Reading an antibody interface on a FimD/PapC C-terminal domain

The surface covered by the binder is built mostly from beta strands, with exposed leucines and valines bordered by polar and charged side chains. It belongs to a FimD/PapC C-terminal domain-containing protein from an unclassified Pseudomonas, and the binder is an antibody Fv. All structures and outcomes here are computed, and no experiment backs them.

Target sequence: MPRRGAVVKASFAASRSEKALLNVRLKDGKQPPFGTPITNEKGASAGVVGQAGQVLLSVGEGKVYQMKWGEKAEQSCRIELDVSKALLVDGYRVADAVCK

Starting design: VH: QVQLVQSGAEVKKPGSSVKVSCKASGGNSNVPFVGWVRQAPGQGLEWVGSVFSFLQSANYARKFQGRVTITADKSSNIAYMELTSLRFEDTAVYYCARIRNYALISGGPGGGYFLDVWGQGTTVTVSS VL: QSALTQPPSASGSPGQSVTISCTGTYNDIGKYDGVSWYQQHAGKVPKLMIFEVSKRPSGVPDRFSGSKSGNTASLTVSGLQAEDEADYYCSSAVGDEYTMVFGGGTKLTVL

Structure prediction before any mutation:
């Protein structure tokens, strides 16, 4: 079988640091702002919003991730995700996500 | 709201190839995950394959392995399905559809994926 | 063969309930909650009616319901109306393989 994608799939075996590739939308259906930082439940960096709402997420043990791009309540939201239920595509967990 | 608009009908000879396009438009029209389904006259729905444009990763139903290529152009929001070595049995309406997949934070088995927005279909007729 | 089995036809009178079955394997249906149901009126494109076994998209009436037991998924149409006359297809998306399979379709007739 030829190698899949640009990601080095074999290096993820038995690793606790899974990667998820999300197509993220806000509650109103709009894309989150490009460059928005994403943090895990411990407040550590887990990723950043890329083009078109694409997020490469570093998945730890928690299932809740915070996005914040301003100080107003509507400039923050949460993603709740169980990556074990996401499709596995070329070594990534792939899902649609709504940040609420 | 997202719409999928497909290229027009094609009449092809056996042994030739066809390439059908599927453009997402309207709303927030980025559609990274596109599936292809065909329906022969009087028959049911049949899975052809899919492409995930974020990774340029395609997957094909076993029946079509070696004859189908599914691609996506991320910048134009267009997906393509090309089927080669056409046979009379490939006469069908070919649909593109948006694939959705949610990974819910809840108990029980994970959800699969489903097709929530469909293109209008492209009739491909293979005749001599 | 990974095709899902549906009855070729079903029928009911207006106001009644009809249940359409979709039988597959453990890997197709029993193991995962990846069953969807599609409605197709003659000459029209398919429309998603149920996803993830039992969930309805916005705009689908609650008289359409889905369930599964073991390796059999079911679509129930209650309060049957003339407009429900259509072909109905189940599908299953296998978890980690992202391959979809369809049932053969059920023609629902409203008497």
């Amino acid at each position: 079988m030829p190698r899949r994608g640009a990601v080095v799939k074999a290096s993820f075996a038995a690793s606790r640091s899974e990667k998820a590739l999300l197509n993220v939308r806000l509650k109103d259906g709009k894309q989150p702002p490009f460059g928005t930082p994403i943090t895990n439940e411990k407040g550590a960096s887990a990723g950043v919003v890329g083009q078109a709402g694409q997020v490469l997420l570093s998945v730890g043990e928690g299932k809740v991730y915070q996005m914040k791009w301003g100080e107003k309540a509507e400039q923050s939201c949460r993603i709740e995700l169980d990556v074990s239920k996401a499709l596995l595509v070329d070594g990534y967990r792939v899902a649609d996500a709504v940040c609420k | 709201q997202v719409q999928l608009v497909q290229s027009g009908a094609e009449v092809k000879k056996p042994g030739s190839s066809v390439k059908v396009s599927c453009k997402a438009s309207g709303g927030n029209s980025n559609v990274p995950f596109v599936g292809w389904v065909r329906q022969a006259p009087g028959q049911g729905l049949e899975w052809v394959g899919s492409v995930f444009s974020f990774l340029q990763s395609a997957n094909y139903a076993r029946k079509f392995q070696g004859r189908v290529t599914i691609t996506a152009d991320k910048s134009s929001n267009i997906a393509y399905m090309e089927l080669t070595s056409l046979r009379f049995e490939d006469t069908a309406v070919y649909y593109c559809a948006r694939i959705r997949n949610y990974a819910l934070i809840s108990g029980g088995p994970g959800g699969g994926y489903f097709l929530d927005v469909w293109g209008q279909g492209t009739t491909v007729t293979v005749s001599s | 063969q990974s095709a899902l089995t549906q009855p070729p036809s079903a029928s009911g009178s207006p106001g009644q309930s009809v249940t359409i079955s979709c039988t597959g394997t453990y890997n197709d249906i029993g193991k995962y909650d990846g069953v969807s149901w599609y409605q197709q009126h003659a000459g029209k494109v398919p429309k998603l009616m149920i996803f993830e076994v039992s969930k309805r998209p916005s705009g689908v009436p609650d008289r359409f319901s889905g369930s599964k037991s073991g390796n059999t998924a079911s679509l129930t149409v209650s309060g049957l109306q003339a407009e429900d006359e259509a072909d109905y297809y189940c599908s299953s998306a296998v978890g980690d393989e992202y391959t979809m399979v369809f049932g053969g379709g059920t023609k629902l007739t409203v008497l």

Binder residues carry HC for the heavy chain or LC for the light chain, and unprefixed residues belong to the target. Numbering runs sequentially along each chain. Each candidate is made from, and compared with, the baseline, the top-ranked design at that point.

The first candidate changes HC Phe33 to Leu, HC Phe54 to His, HC Tyr102 to Pro and LC Gly95 to Ala. HC Phe33 rests on Leu87, which LC Gly95 grazes, HC Phe54 covers Leu21, Asn23 and Gln54, and HC Tyr102 lies against Asp96. The candidate ranks lower. The histidine hydrogen-bonds to Gln54 but leaves Leu21 and Asn23, and the proline hardly reaches Asp96. The lost packing probably outweighs the gains, which include a backbone bond from LC Ala95 to Leu88.

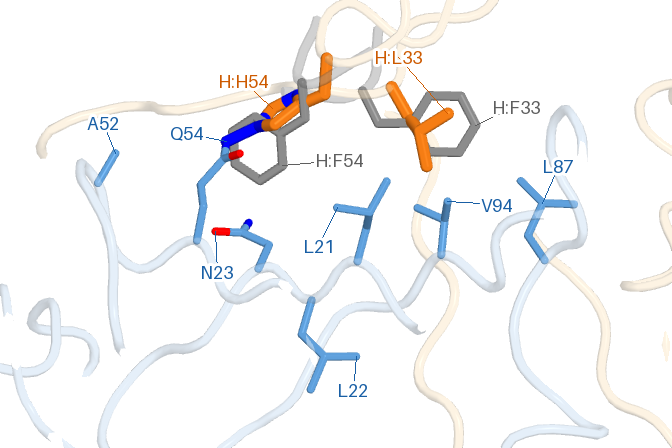
HC Phe54 to His and HC Phe33 to Leu near Leu21, Gln54 and Leu87, with old side chains gray, new ones orange and target residues blue. Only one of the repeated predictions is pictured each time, with dashes for its possible hydrogen bonds; the text counts only contacts that most of the models share.

Next, in CDR-H3, come HC Tyr102 to Met and HC Leu104 to Arg. The tyrosine lies against Asp96, while the leucine brushes Asp82 and Lys85. This pair is predicted to impair binding. No reliable complex emerges, so any cause is conjecture, but methionine lacks the ring and hydroxyl that may suit this polar edge.

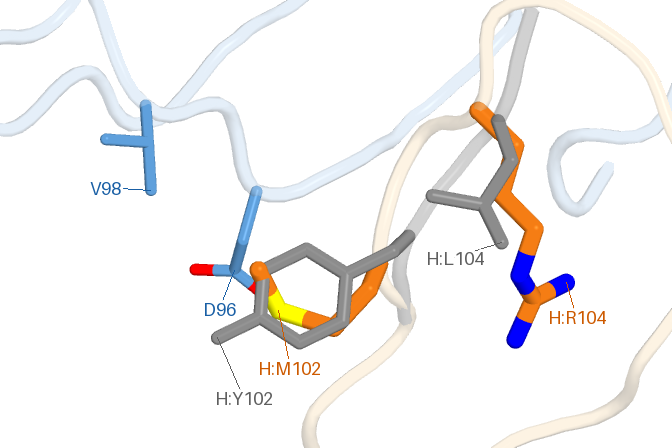
HC Leu104 to Arg and HC Tyr102 to Met, with Asp96 and Val98.

Another candidate combines HC Asn28 to Ser, HC Tyr102 to Lys, HC Ala103 to Tyr and HC Leu104 to Lys. HC Asn28 bonds to the Gly29 backbone. HC Ala103, between the two positions just tested, pairs its backbone with Asp82 and nestles against Lys85 and Ala86. Predicted binding is far worse, and the antibody cannot be placed with confidence. A tyrosine may simply not fit in the alanine's space.

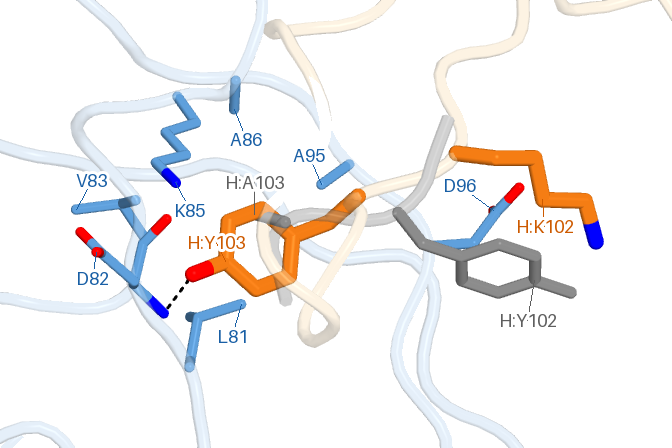
HC Ala103 to Tyr and HC Tyr102 to Lys, with Asp82, Lys85, Ala86 and Asp96.

Now take HC Phe33 to Ser, HC Ser57 to Tyr, HC Gly107 to Glu and HC Pro109 to Val. The phenylalanine contacts Leu87, the serine bonds to Asp90, the glycine backbone bonds to Lys85, and the proline grazes that lysine. The ranking is about unchanged, and the baseline stays. HC Ser33 lets go of Leu87, but HC Phe52 moves onto it, and HC Tyr57 trades the hydrogen bond for packing against Val89 and Asp90. Losses and gains seem to cancel.

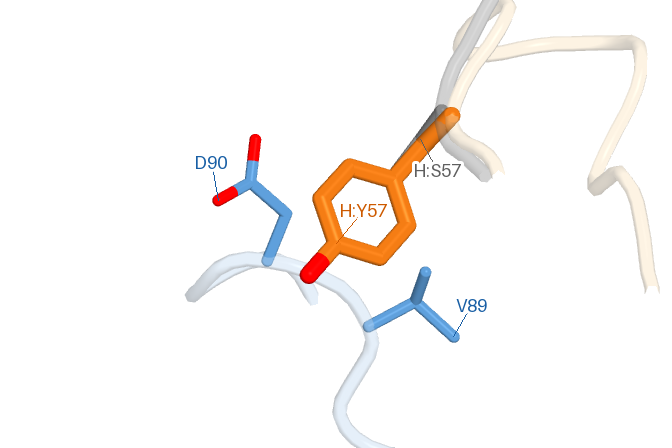
HC Ser57 to Tyr beside Val89 and Asp90.

The following candidate carries HC Asn101 to Tyr and HC Leu104 to Glu. The asparagine touches Leu87 and bonds through its backbone to Asp96, and the leucine skims Asp82 and Lys85. These substitutions are expected to hurt. The tyrosine keeps those contacts and adds Lys85 and Ala86, while a backbone bond to Lys85 shifts from HC Gly107 to the glutamate. The contacts do not explain the drop, though a glutamate near Asp82 might be repelled.

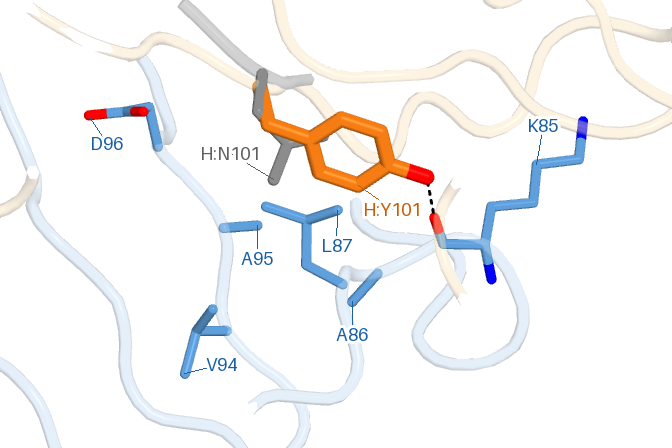
HC Asn101 to Tyr among Lys85, Ala86, Leu87 and Asp96.

HC Asn28 to Ser returns, this time with HC Leu55 to Gly. The asparagine bonds to Gly29, and the leucine, in CDR-H2, sits against Leu21, Val89 and Tyr92. The result ranks lower, with no dependable binding geometry. Glycine has no side chain to cover this hydrophobic patch, which is a plausible cause.

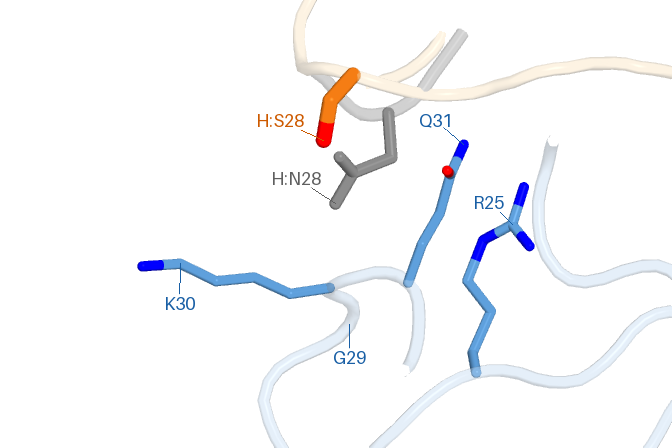
HC Asn28 to Ser, overlaid on the earlier design's pose, near Gly29, Lys30 and Gln31.

Consider HC Phe52 to Asn, HC Phe54 to Met, HC Arg100 to Leu and HC Ser106 to Arg. The first ring covers Leu21 and Val94, the second Leu21, Asn23 and Gln54. The arginine just reaches Asp96, and the serine backbone bonds to Lys85. This candidate is predicted to bind worse. HC Leu100 settles against Asp96, but HC Asn52 keeps only a faint touch on Val94, HC Met54 misses Asn23, and HC Arg106 loses the Lys85 bond. Removing both rings likely leaves the strands poorly covered.

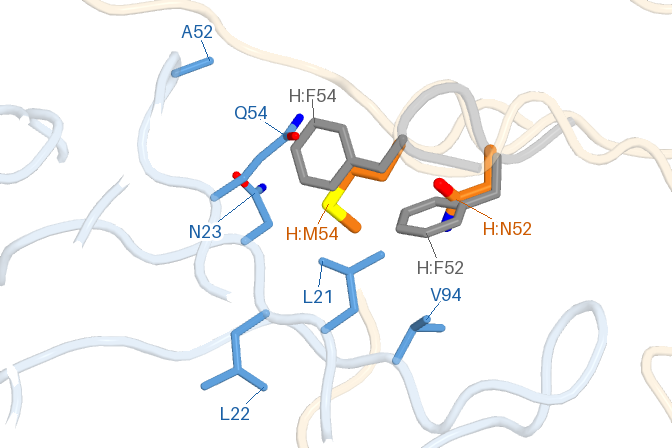
HC Phe54 to Met and HC Phe52 to Asn, with Leu21, Asn23, Gln54 and Val94.

The next candidate pairs HC Phe52 to Tyr with HC Arg100 to Leu, again replacing the ring over Leu21 and Val94 and the arginine at the fringe of Asp96. It ranks higher, and both substitutions enter the baseline. The tyrosine retains the old contacts and extends to Val89, while the leucine lies against Asp96. Fuller coverage of the hydrophobic patch is a likely benefit, though the two effects cannot be separated.

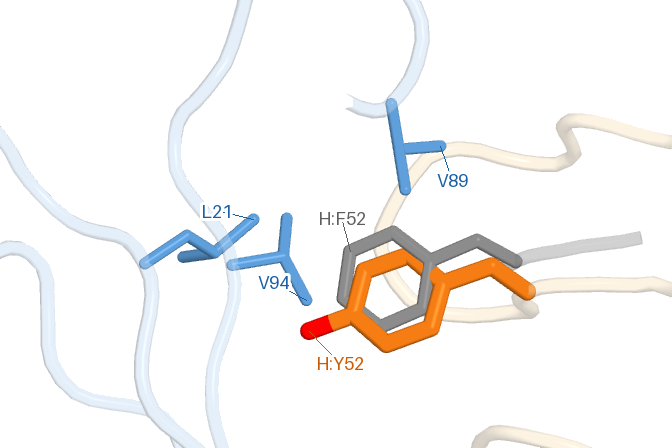
HC Phe52 to Tyr against Leu21, Val89 and Val94.

On this baseline come HC Phe54 to Thr and HC Gly108 to Trp. The ring spans Leu21, Asn23 and Gln54, and the glycine backbone bonds to Lys85. The pair is predicted to impair binding. Threonine, like histidine earlier, bonds to Gln54 but abandons the other two residues, and tryptophan only brushes Lys85. A hydrogen bond again seems a poor exchange for a broad aromatic face.

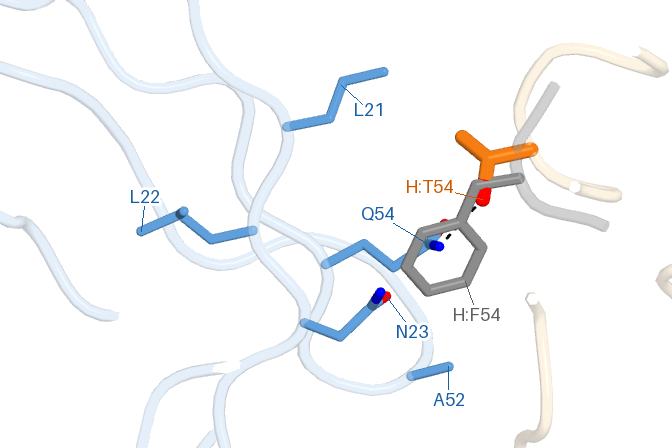
HC Phe54 to Thr near Leu21, Asn23 and Gln54.

A further candidate changes HC Asn28 to Glu, HC Asn30 to Val, HC Leu55 to Val and HC Ser106 to Glu. In the baseline, HC Asn28 now meets Lys30 and Gln31, HC Asn30 bonds to Ala52, HC Leu55 covers its hydrophobic patch, and HC Ser106 grazes Lys85. Predicted binding holds roughly level, so nothing is carried forward. HC Val55 reaches only Tyr92, and HC Ser57 loses its bond to Asp90. New backbone bonds, from HC Val30 to Asn23 and HC Glu106 to Lys85, may compensate.

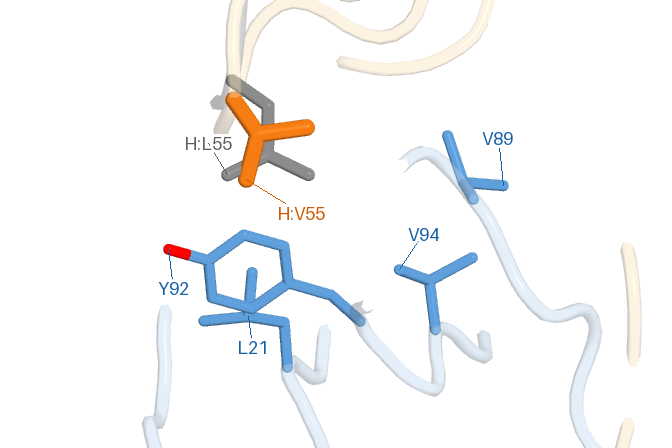
HC Leu55 to Val with Leu21, Val89 and Tyr92.

HC Tyr52 to Asp and HC Ser106 to Arg follow. The tyrosine lies over Leu21, Val89 and Val94, whereas the serine has little contact with Lys85. The candidate ranks much lower and yields no trustworthy complex. Burying a carboxylate against nonpolar side chains is costly, making the aspartate the likelier cause.

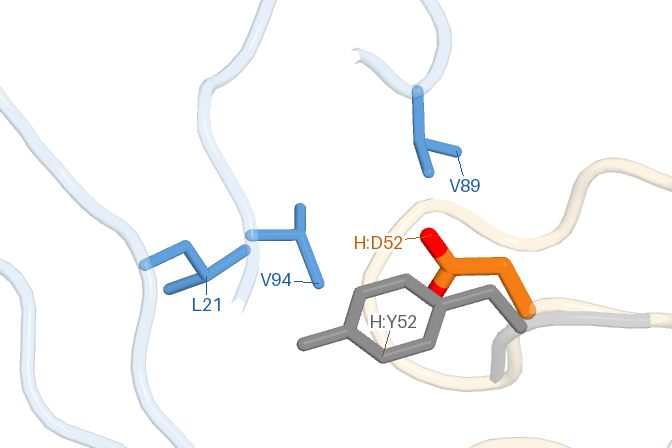
HC Tyr52 to Asp, superposed on the earlier design's pose, with Leu21, Val89 and Val94.

Then come HC Asn28 to Tyr, HC Tyr52 to Arg, HC Gly108 to Asn and LC Val94 to Thr. In that order, the old residues meet Lys30 and Gln31, cover the Leu21 patch, bond to Lys85 and graze Leu87. The set is expected to hurt badly, and its placement on the target is uncertain. Taken with the aspartate result, this suggests that neither charge suits HC position 52.

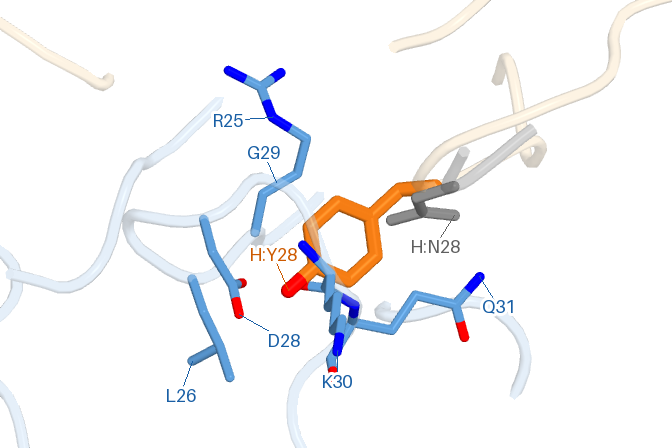
HC Asn28 to Tyr, laid onto the earlier design's pose, near Gly29, Lys30 and Gln31.

Within CDR-H3, the next substitutions are HC Leu100 to Tyr and HC Gly108 to Asn. The leucine rests against Asp96, and the glycine bonds to Lys85. The design is predicted to bind worse. Tyrosine still contacts Asp96, but the asparagine loses the Lys85 bond and HC Ala103 comes away from Lys85 and Ala86. The loop appears to sit less snugly.

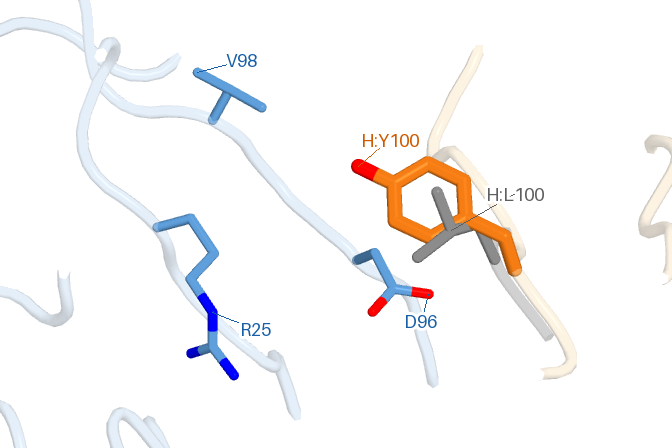
HC Leu100 to Tyr with Arg25, Asp96 and Val98.

Another set is HC Asn28 to Phe, HC Asn30 to Lys, HC Asn101 to Ala and HC Gly107 to Glu. The asparagines engage Lys30 and Gln31, Ala52, and Asp96 respectively, and the glycine skims Lys85. It ranks far lower, without a credible docked structure. Alanine could still make backbone bonds to Asp96, so the cause is unclear, though disturbing CDR-H1 and CDR-H3 together may be too much.

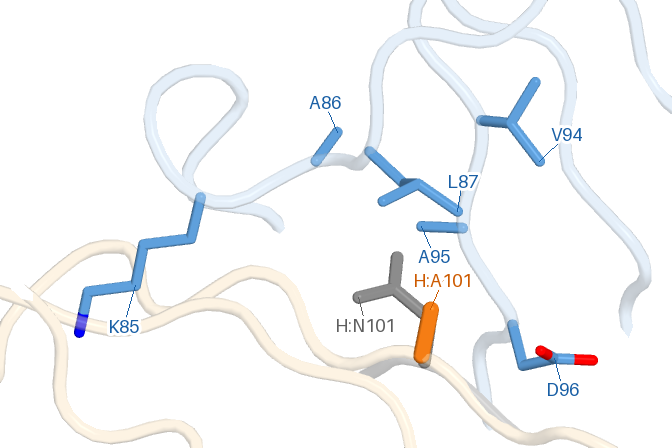
HC Asn101 to Ala, overlaid on the earlier design's pose, with Leu87, Val94 and Asp96.

Now HC Leu55 to Tyr accompanies HC Gly110 to Arg. The leucine fits against Leu21, Val89 and Tyr92, and the glycine is at the edge of Lys85. Binding is predicted to be much worse. The tyrosine misses Val89, neighboring HC Phe54 loses Asn23, and the arginine lies against Lys85 and close to Arg93. Crowding and repulsion between positive charges could both contribute.

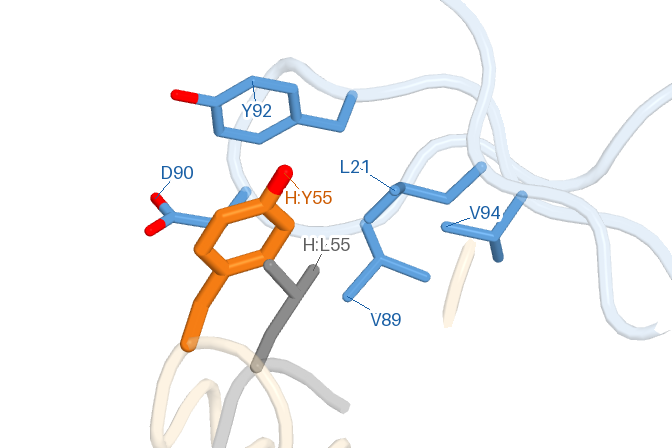
HC Leu55 to Tyr among Leu21, Val89 and Tyr92.

The next candidate joins HC Gly107 to Ser with LC Tyr98 to Arg. The glycine grazes Lys85, and the tyrosine, in CDR-L3, covers Leu87 and Val89. Together they are expected to help, and they become part of the baseline. HC Ser107 takes over a backbone bond to Lys85 from HC Gly108, HC Ser29 gains one to the Gly29 backbone, and the arginine only brushes Leu88 and Val89. These contacts offer no clear explanation for the gain.

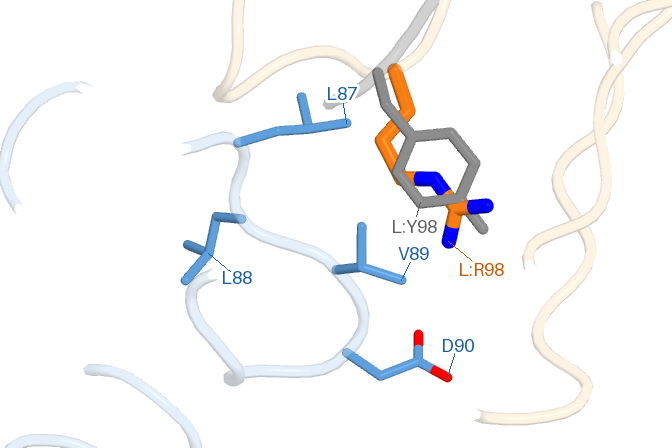
LC Tyr98 to Arg near Leu87, Leu88, Val89 and Asp90.

Back in CDR-H3, take HC Leu104 to Gly, HC Gly108 to Pro, HC Pro109 to Ser and HC Gly112 to Ala. The leucine lightly touches Glu80, Asp82 and Lys85, HC Gly108 skims Lys85, and the other two make no lasting contact. This candidate ranks higher and is kept. Contacts hardly change, apart from HC Ser109 brushing Lys85. Moving the proline and glycines may favor the loop's bound shape, but that is an inference.

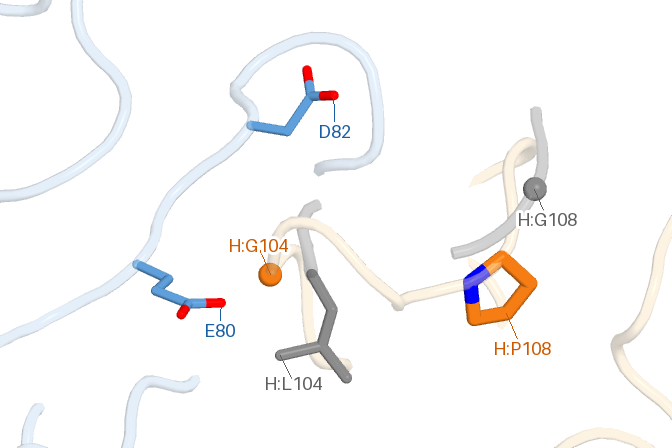
HC Leu104 to Gly and HC Gly108 to Pro, with Glu80 and Asp82.

That candidate is the best overall, ranking far above the start with a confidently predicted interface. It carries HC Tyr52, HC Leu100, HC Gly104, HC Ser107, HC Pro108, HC Ser109, HC Ala112 and LC Arg98.

Final design: VH: QVQLVQSGAEVKKPGSSVKVSCKASGGNSNVPFVGWVRQAPGQGLEWVGSVYSFLQSANYARKFQGRVTITADKSSNIAYMELTSLRFEDTAVYYCARILNYAGISSPSGGAYFLDVWGQGTTVTVSS VL: QSALTQPPSASGSPGQSVTISCTGTYNDIGKYDGVSWYQQHAGKVPKLMIFEVSKRPSGVPDRFSGSKSGNTASLTVSGLQAEDEADYYCSSAVGDERTMVFGGGTKLTVL

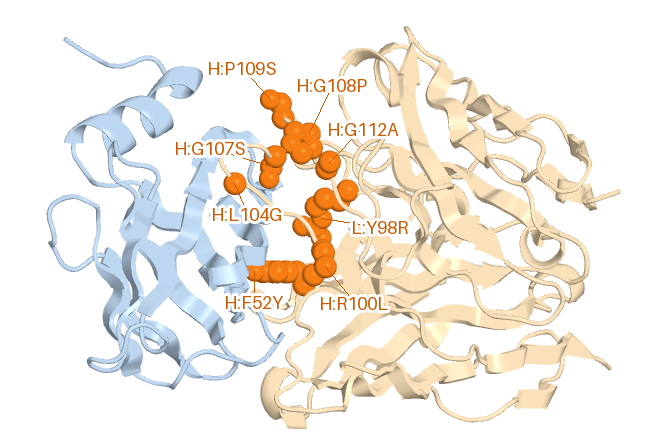
The final complex, with the target pale blue, the binder pale orange and side chains that differ from the start as orange spheres.

What the predictions favor against this target is, first, hydrophobic cover from CDR-H2. That means tyrosine at HC 52 over Val89 and Val94, phenylalanine at HC 54 across Leu21, Asn23 and Gln54, and a medium aliphatic side chain such as leucine at HC 55 against Tyr92. Second, they favor a CDR-H3 that bonds through its backbone to Asp82, Lys85 and Asp96. Here the preferred residues are leucine at HC 100, asparagine at HC 101, tyrosine at HC 102, which in the final model bonds to Arg25, and small side chains at HC 103, 104 and 107.

Since substitutions always come in groups, these preferences are patterns rather than isolated effects. The predictions argue against charge at HC 52 or 104, against giving up the ring at HC 54 or 102, against glycine or tyrosine at HC 55, and against arginine at HC 110, near Lys85 and Arg93.